Designing a nanobody against the ribonuclease VapC

VapC is a ribonuclease of a family best known from bacterial toxin-antitoxin systems. The target comes from Bacteroidota, and the sequence used may be just one domain of the protein.

Target sequence: MSDERVLVDTNVLIHQINGDAAIEKLLQGKKVHISFITEVELLSFPGYTVEERAAVKAWLKEFVISDVNAGIKTIAIDLRSRYHLKLADAFVAATAAHWHIPLITQDKHFRKLKGEVELREV

The binder is a 117-residue nanobody, numbered sequentially along its chain rather than by an antibody scheme.

Starting design: QVQLQESGGGLVQPGGSLRLSCAASGSISGLNTMGWYRQAPGKQREPVAISIGVGITYYAEPVKGRFTISRDNAQNKVYLQMNSLKPEDTAVYYCWLKQLGTGEESWGQGTQVTVSS

Predicted complex (target, then binder):
């Protein structure tokens, strides 16, 4: 049984929700982590019904959700200041860096972080 | 603009089954929810089952374990398998789609389901 841990950004999860076969295969058998940023983004789509938000919230329990801590904040401050990242991106990258987990992303914007975070571009 | 076309309603005896289908056409993009609401005479329209993308589902309590929603995203279709039907399931069933990015909703014309001896 594989215990490989990966962290995904919000767009990768949206592709999984939409049944993207390549994403499903990539994530199969892995422990999938997300930042609290991704939790906030998925639960804050405008126009959710109560039922939709509840369903998404229940589904998110299948993931390991990393809340912010002092170590993550320290890394996020460093990455944001050195690489001029948007705040959300800095926290996503810092979460992956803090836990030493590969970041799976479609965002080419993260390429400048290769020496900071293990990236898996999809 | 999205158009929704339901089919599969009808008259069935208690304990029977029906399968509703809904085809969506038009401009559909991004993450969306498809599903089914129902409205019995004199009652408010209520959610029955919804599917966000293909991976996230919700069922109203009265139908859990009896109804199953499924989607074919390639064909933009949603299905409702209704088993162990009861007289209280009698209602007009409406297909529904919401585009989550904009909040725009679309509704079908409805299909009658009648559960009666």

The site spans a helix and turn around target I17 and N18, a loop from F45 to T49, and a helix running through E51, E52, A55, V56 and W59. The nanobody meets it with its three binding loops: CDR1 supplies L31, CDR2 the stretch from I52 to Y58, and CDR3 supplies K98 and L100. All structures and changes in binding described here are predictions, not measurements. Each mutant is made from, and compared with, the current lead, which at first is the starting design.

With I52P/W96Y, the predicted complex seems far more loosely bound. In the lead, binder I52 rests against target E52 and V56, while W96 in CDR3 only grazes E52. The mutant cannot be placed reliably on the target. Proline restricts the backbone and may distort CDR2, but the effects of the two edits cannot be separated.

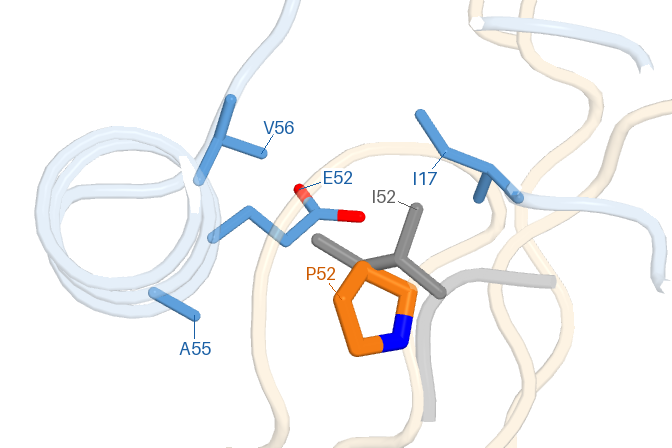
Binder edit I52P, laid onto the lead's pose near target I17, E52, A55 and V56, with the old side chain gray, the new one orange and target residues blue. Throughout, dashed lines are the polar contacts of just the one model drawn; the text goes by what most predictions agree on, which may be fewer bonds.

I52G/L100Q likely disfavors complex formation, and strongly. Glycine removes the side chain that meets target E52 and V56, and glutamine puts a polar amide where leucine lies against target Y48. No dependable binding mode emerges, perhaps because hydrophobic contact is given up in two loops at once.

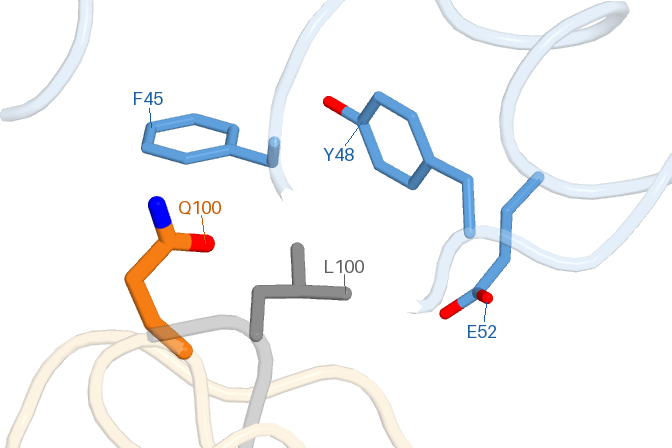
L100Q, laid onto the lead's pose near target F45, Y48 and E52.

The G53N/T57L mutant is predicted to underperform the current lead by a wide margin. Binder G53 brushes target I17 and N18, T57 makes no lasting contact, and the mutant's position is uncertain. Glycine allows tight turns that other residues resist, so CDR2 may accommodate asparagine poorly, although T57L could also contribute.

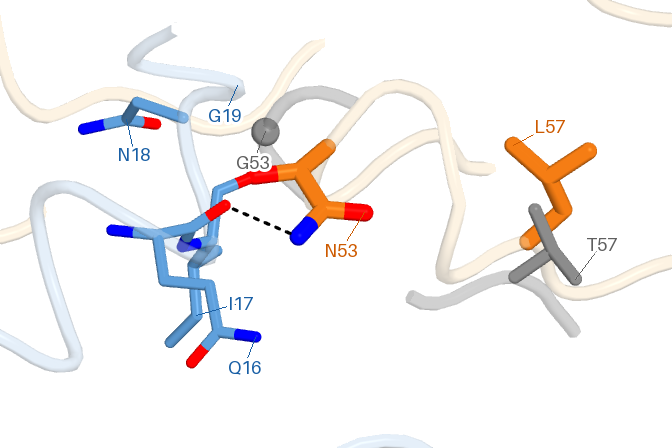
G53N/T57L, with target Q16, I17, N18 and G19.

With I52L/V54L, the modelled complex seems much more loosely bound. In the lead, binder V54 forms a backbone-to-backbone hydrogen bond with target I17 and lies against N18 and G19, while I52 meets E52 and V56. Both edits preserve hydrophobicity, yet no reliable complex is found. Leucine branches farther from the backbone than either original residue, so shape may matter here.

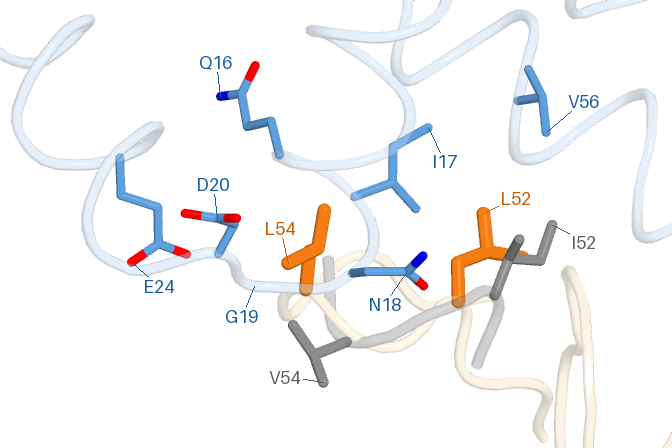
I52L/V54L, laid onto the lead's pose near target I17, N18, G19 and V56.

T57V likely leaves complex formation unaffected. Neither threonine nor the similarly shaped valine keeps in contact with the target, so the hydroxyl at this CDR2 position appears dispensable. The lead is unchanged.

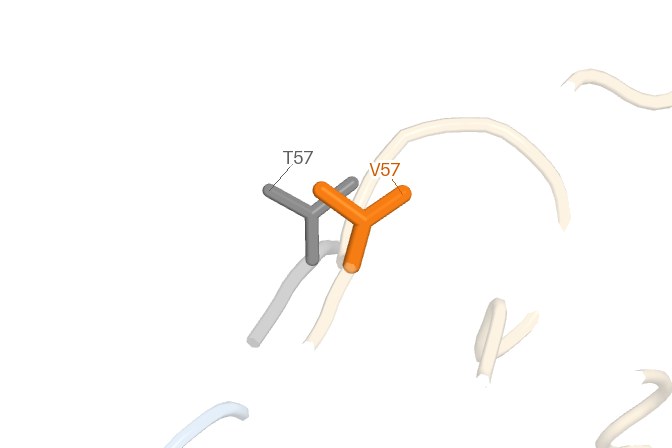
T57V, with no target residue close enough to be drawn.

The K98V mutant is predicted to fall far short of the current lead. Binder K98 forms a salt bridge with target E52, lies against G47 and hydrogen bonds to its backbone. Valine has neither the reach nor the charged amine for these bonds, and the mutant finds no convincing placement. This single edit suggests that the lysine anchors CDR3.

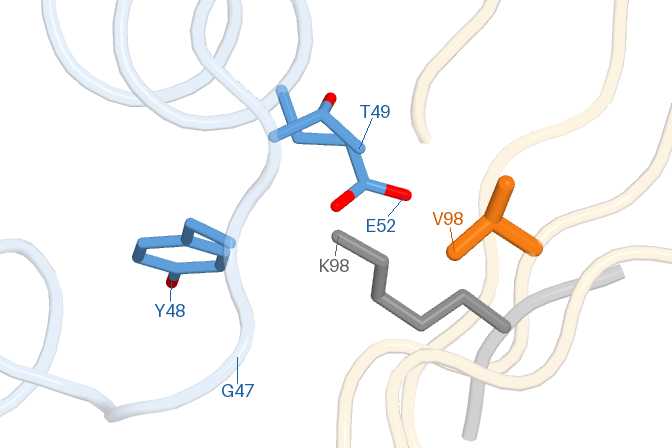
K98V, with target G47, Y48, T49 and E52.

With G53K/I56Y, the predicted complex seems far more loosely bound. Binder I56 normally sits in a hydrophobic patch formed by target I17, A55, V56 and W59, and G53 lies just within reach of I17 and N18. The mutant's arrangement cannot be determined with confidence. Either tyrosine in the patch or lysine in the turn could cause crowding.

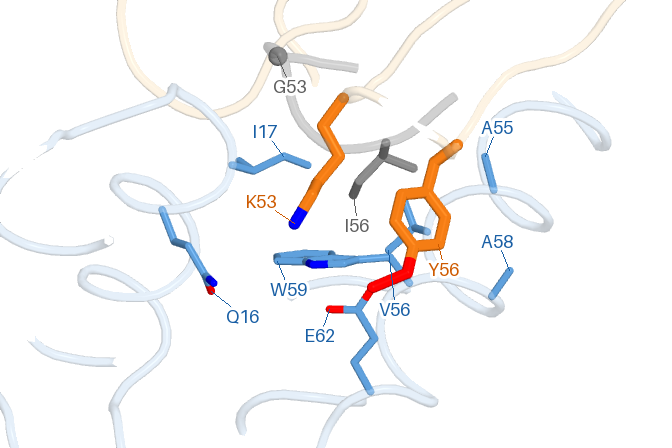
G53K/I56Y, with target I17, A55, V56 and W59.

G55R likely favors complex formation. Binder G55 offers only a backbone hydrogen bond to target I17. Arginine keeps that bond, lays its side chain along I17 and E24, and forms a salt bridge with E24, while binder L31 gains contact with target I14. The benefit plausibly comes from reaching an acidic group that glycine leaves unused. This mutant becomes the current lead.

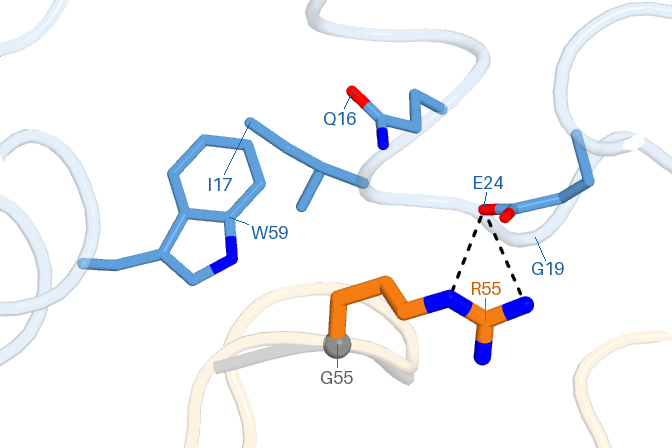
G55R, with target Q16, I17, G19, E24 and W59.

The I52K mutant is predicted to underperform the current lead severely. Binder I52 touches target E52, so a positive charge might seem suitable, but the lysine mutant has no trustworthy placement. Together with the earlier edits here, this suggests that the position needs the compact, branched shape of isoleucine more than a charge partner.

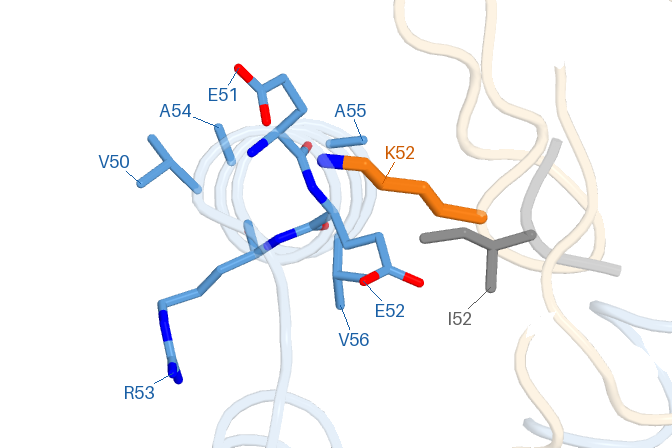
I52K, laid onto the lead's pose near target E51, E52, A55 and V56.

With L31Q, the modelled complex seems more loosely bound. Leucine in CDR1 nestles against target I14, I17 and F45, whereas glutamine only skims I14 and N18. Binder R55 gains contact with target W59, but L100 loses Y48. A polar amide is probably a poor match for this hydrophobic cluster.

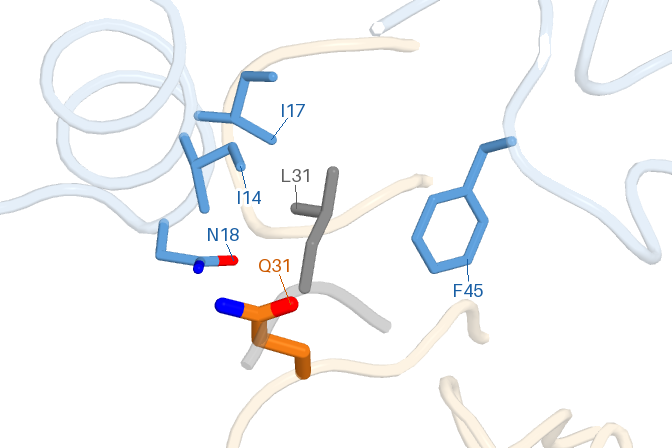
L31Q, with target I14, I17, N18 and F45.

R55N likely leaves complex formation about as favorable as before. Asparagine keeps the backbone bond and side-chain contact with target I17, exchanges the E24 salt bridge for a hydrogen bond, and also bonds to the backbone of Q16. Binder L31 loses target I14. A neutral polar partner for E24 thus appears sufficient, though the lead retains R55.

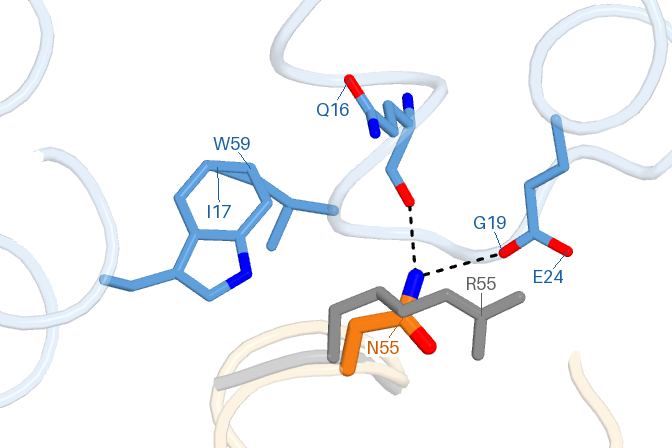
R55N, with target Q16, I17, G19, E24 and W59.

The V54K/W96R mutant is predicted to outperform the current lead. Binder K54 preserves the backbone bond to target I17 and touches G19 as well as N18. At position 96, tryptophan had come to rest against target T49 and E52, which arginine only grazes, and binder L31 loses target I14. These contacts do not clearly explain the gain. Added positive charge may suit a site bearing several glutamates, but neither edit can be credited alone. Both join R55 in the new lead.

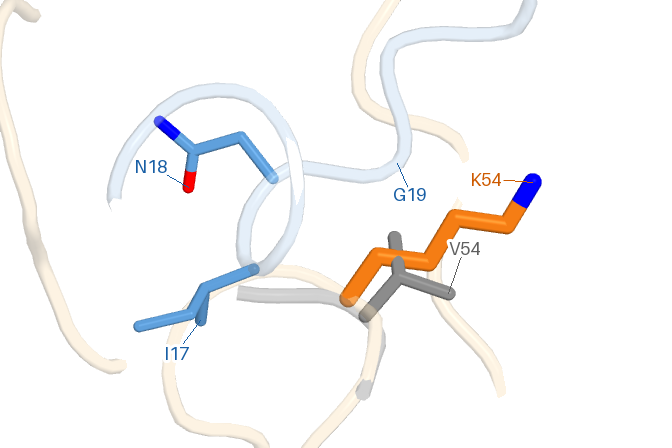
V54K, with target I17, N18 and G19.

With K54V/L100F, the predicted complex seems more loosely bound. Valine makes the same contacts as K54. In this lead, binder L100 lies against target F45, G47 and Y48 and forms a backbone hydrogen bond with G47, but phenylalanine keeps only F45. Binder G30 and framework N73 lose their hydrogen bonds to target N18, and binder I52 loses V56. A new salt bridge from R96 to target E52 and a contact from binder P47 to E51 apparently do not compensate. Either edit may be responsible.

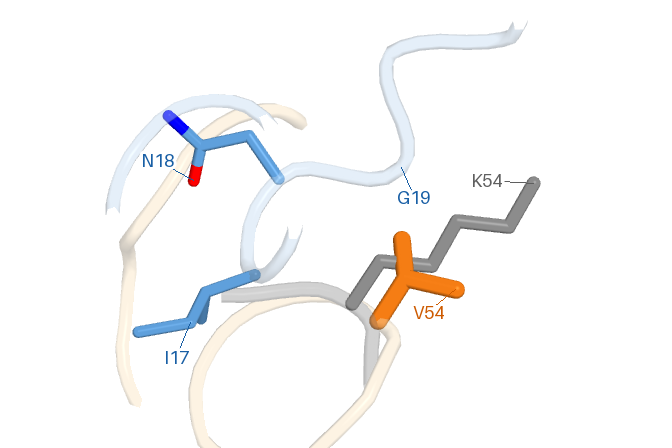
K54V, with target I17, N18 and G19.

G53L likely disfavors complex formation. Leucine presses against target I17 and N18, which glycine only brushes, and binder N73 gains a hydrogen bond to N18. However, binder L31 loses I17 and K54 loses G19. The added bulk seems to displace its neighbors, so more contact at one position need not make a better interface.

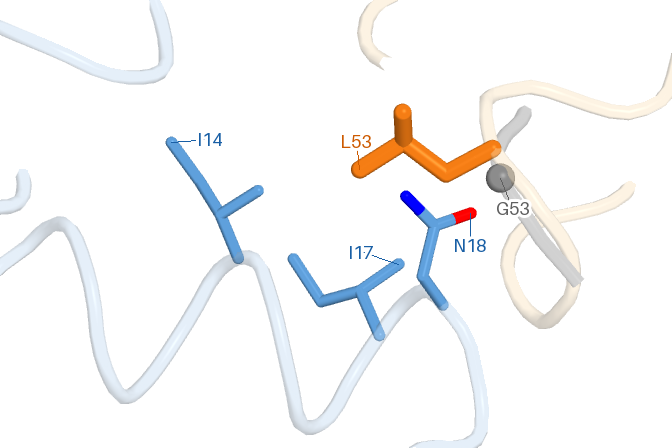
G53L, with target I14, I17 and N18.

The G53L/K54V mutant is predicted to trail the current lead by a large margin. L53 again meets target I17 and N18 while binder L31 loses I17. V54 keeps the backbone bond to I17 but misses G19, and R55 gains a bond to the backbone of target Q16. The decline exceeds that of G53L alone, which suggests that lysine is preferable to valine at 54, at least beside L53. The contacts do not show why.

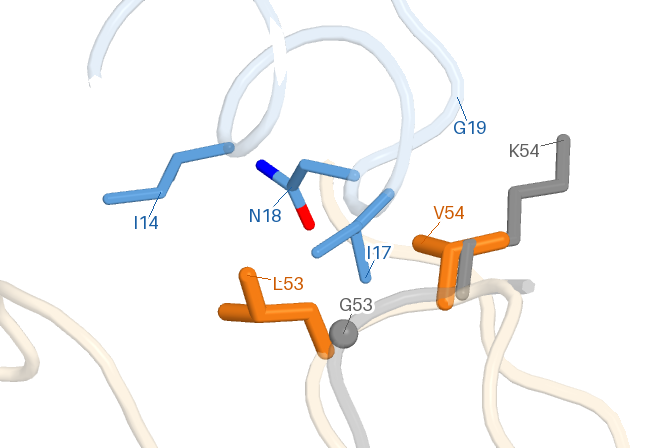
G53L/K54V, with target I14, I17, N18 and G19.

With G53L/L100F, the modelled complex seems more loosely bound. L53 meets target I14, I17 and N18, and once more binder L31 loses I17 and K54 loses G19. F100 touches target F45 and Y48 but gives up the contact and backbone bond with G47. Binder N73 gains a hydrogen bond to N18, and R96 a salt bridge with E52. The outcome resembles that of G53L alone, so phenylalanine offers no evident rescue.

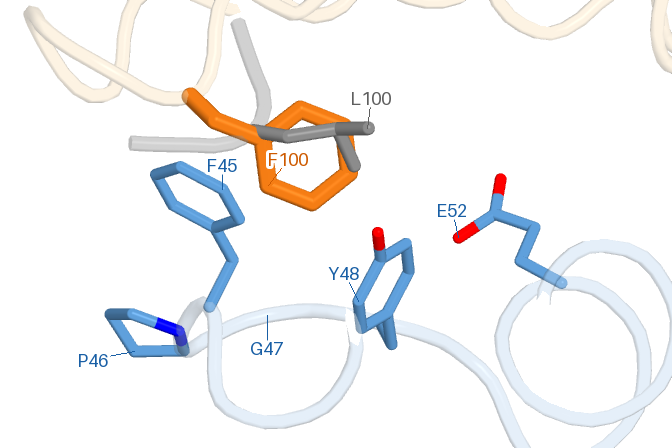
L100F, with target F45, P46, G47, Y48 and E52.

G103S likely has little effect on complex formation. This CDR3 glycine lies at the fringe of the site, just reaching target G47, and serine makes no persistent contact. Little appears to depend on the position, and the lead keeps G103.

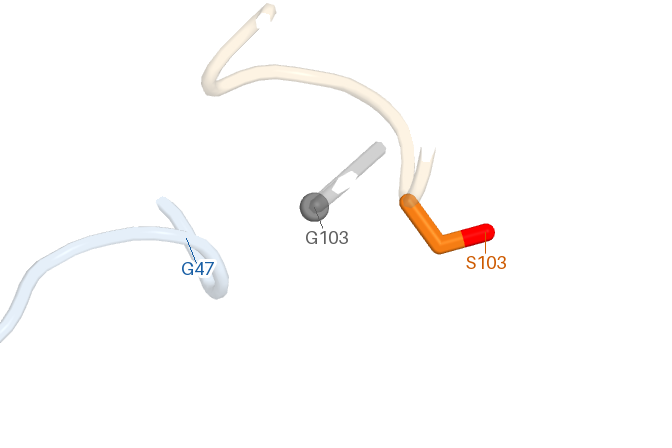
G103S, with target G47.

The R55K mutant is predicted to perform like the current lead. Lysine retains the backbone bond and side-chain contact with target I17 and the salt bridge with E24, though it lies less closely along E24. Arginine, asparagine and lysine can all donate a hydrogen bond to this glutamate, which may explain their similar results. R55 stays.

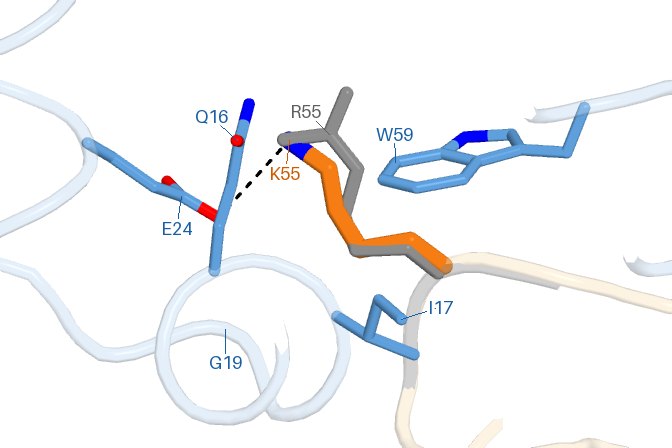
R55K, with target Q16, I17, G19, E24 and W59.

With I56T/L100V, the predicted complex seems far more loosely bound. Threonine keeps only target A55 from the patch that I56 fills, and V100 merely skims I14, L42 and Y48, without the backbone bond to G47. The whole nanobody shifts: binder L31 leaves target I17 and F45, and G30 loses its bond to N18. New contacts form from binder Y37 to target E52, P47 to E51 and I52 to A55. Shrinking two hydrophobic side chains together probably unseats the binder, though their shares are unknown.

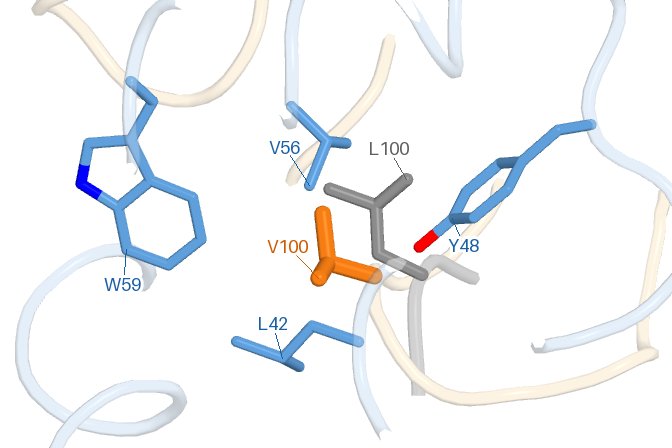
L100V, with the lead laid onto the mutant's pose near target L42, Y48, V56 and W59.

The best design overall carries V54K/G55R/W96R. It is predicted to bind far better than the starting design, and its interface is modelled with confidence.

Final design: QVQLQESGGGLVQPGGSLRLSCAASGSISGLNTMGWYRQAPGKQREPVAISIGKRITYYAEPVKGRFTISRDNAQNKVYLQMNSLKPEDTAVYYCRLKQLGTGEESWGQGTQVTVSS

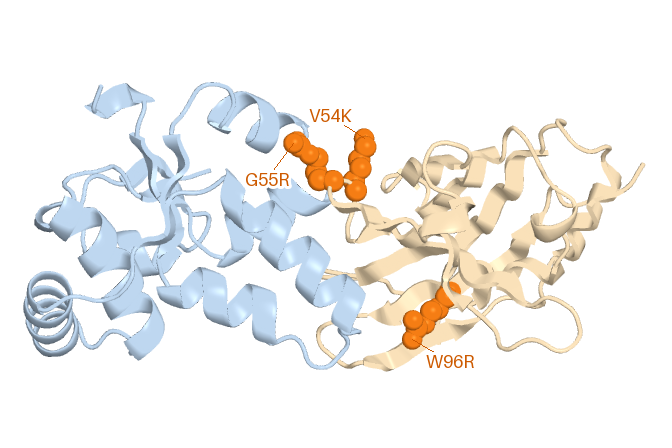
The whole final complex, with the target pale blue, the binder pale orange and the side chains that differ from the start as orange spheres.

The predictions favor a binder that covers this target's hydrophobic surface with well-fitted aliphatic side chains: L31 against target I17 and F45, I52 against E52 and V56, I56 in the patch from I17 to W59, and L100 along F45, G47 and Y48. The evidence is most direct for L31 and I52, since I56 and L100 change only alongside other edits. Around this core, binder Y58 rests on target E51, G30 and N73 hydrogen bond to N18, and the backbone at 54 and 55 bonds to I17.

The target's glutamates call for polar partners. The predictions favor lysine at 98 to join target E52 and the G47 backbone, and arginine, lysine or asparagine at 55 to reach E24. K54 and R96 are favored as a pair, with some separate support for K54, while positions 57 and 103 tolerate the small changes tried. The changes to avoid are a polar residue at 31, a replacement for I52, bulk in place of G53, loss of the lysine at 98, and shrinking 56 and 100 together.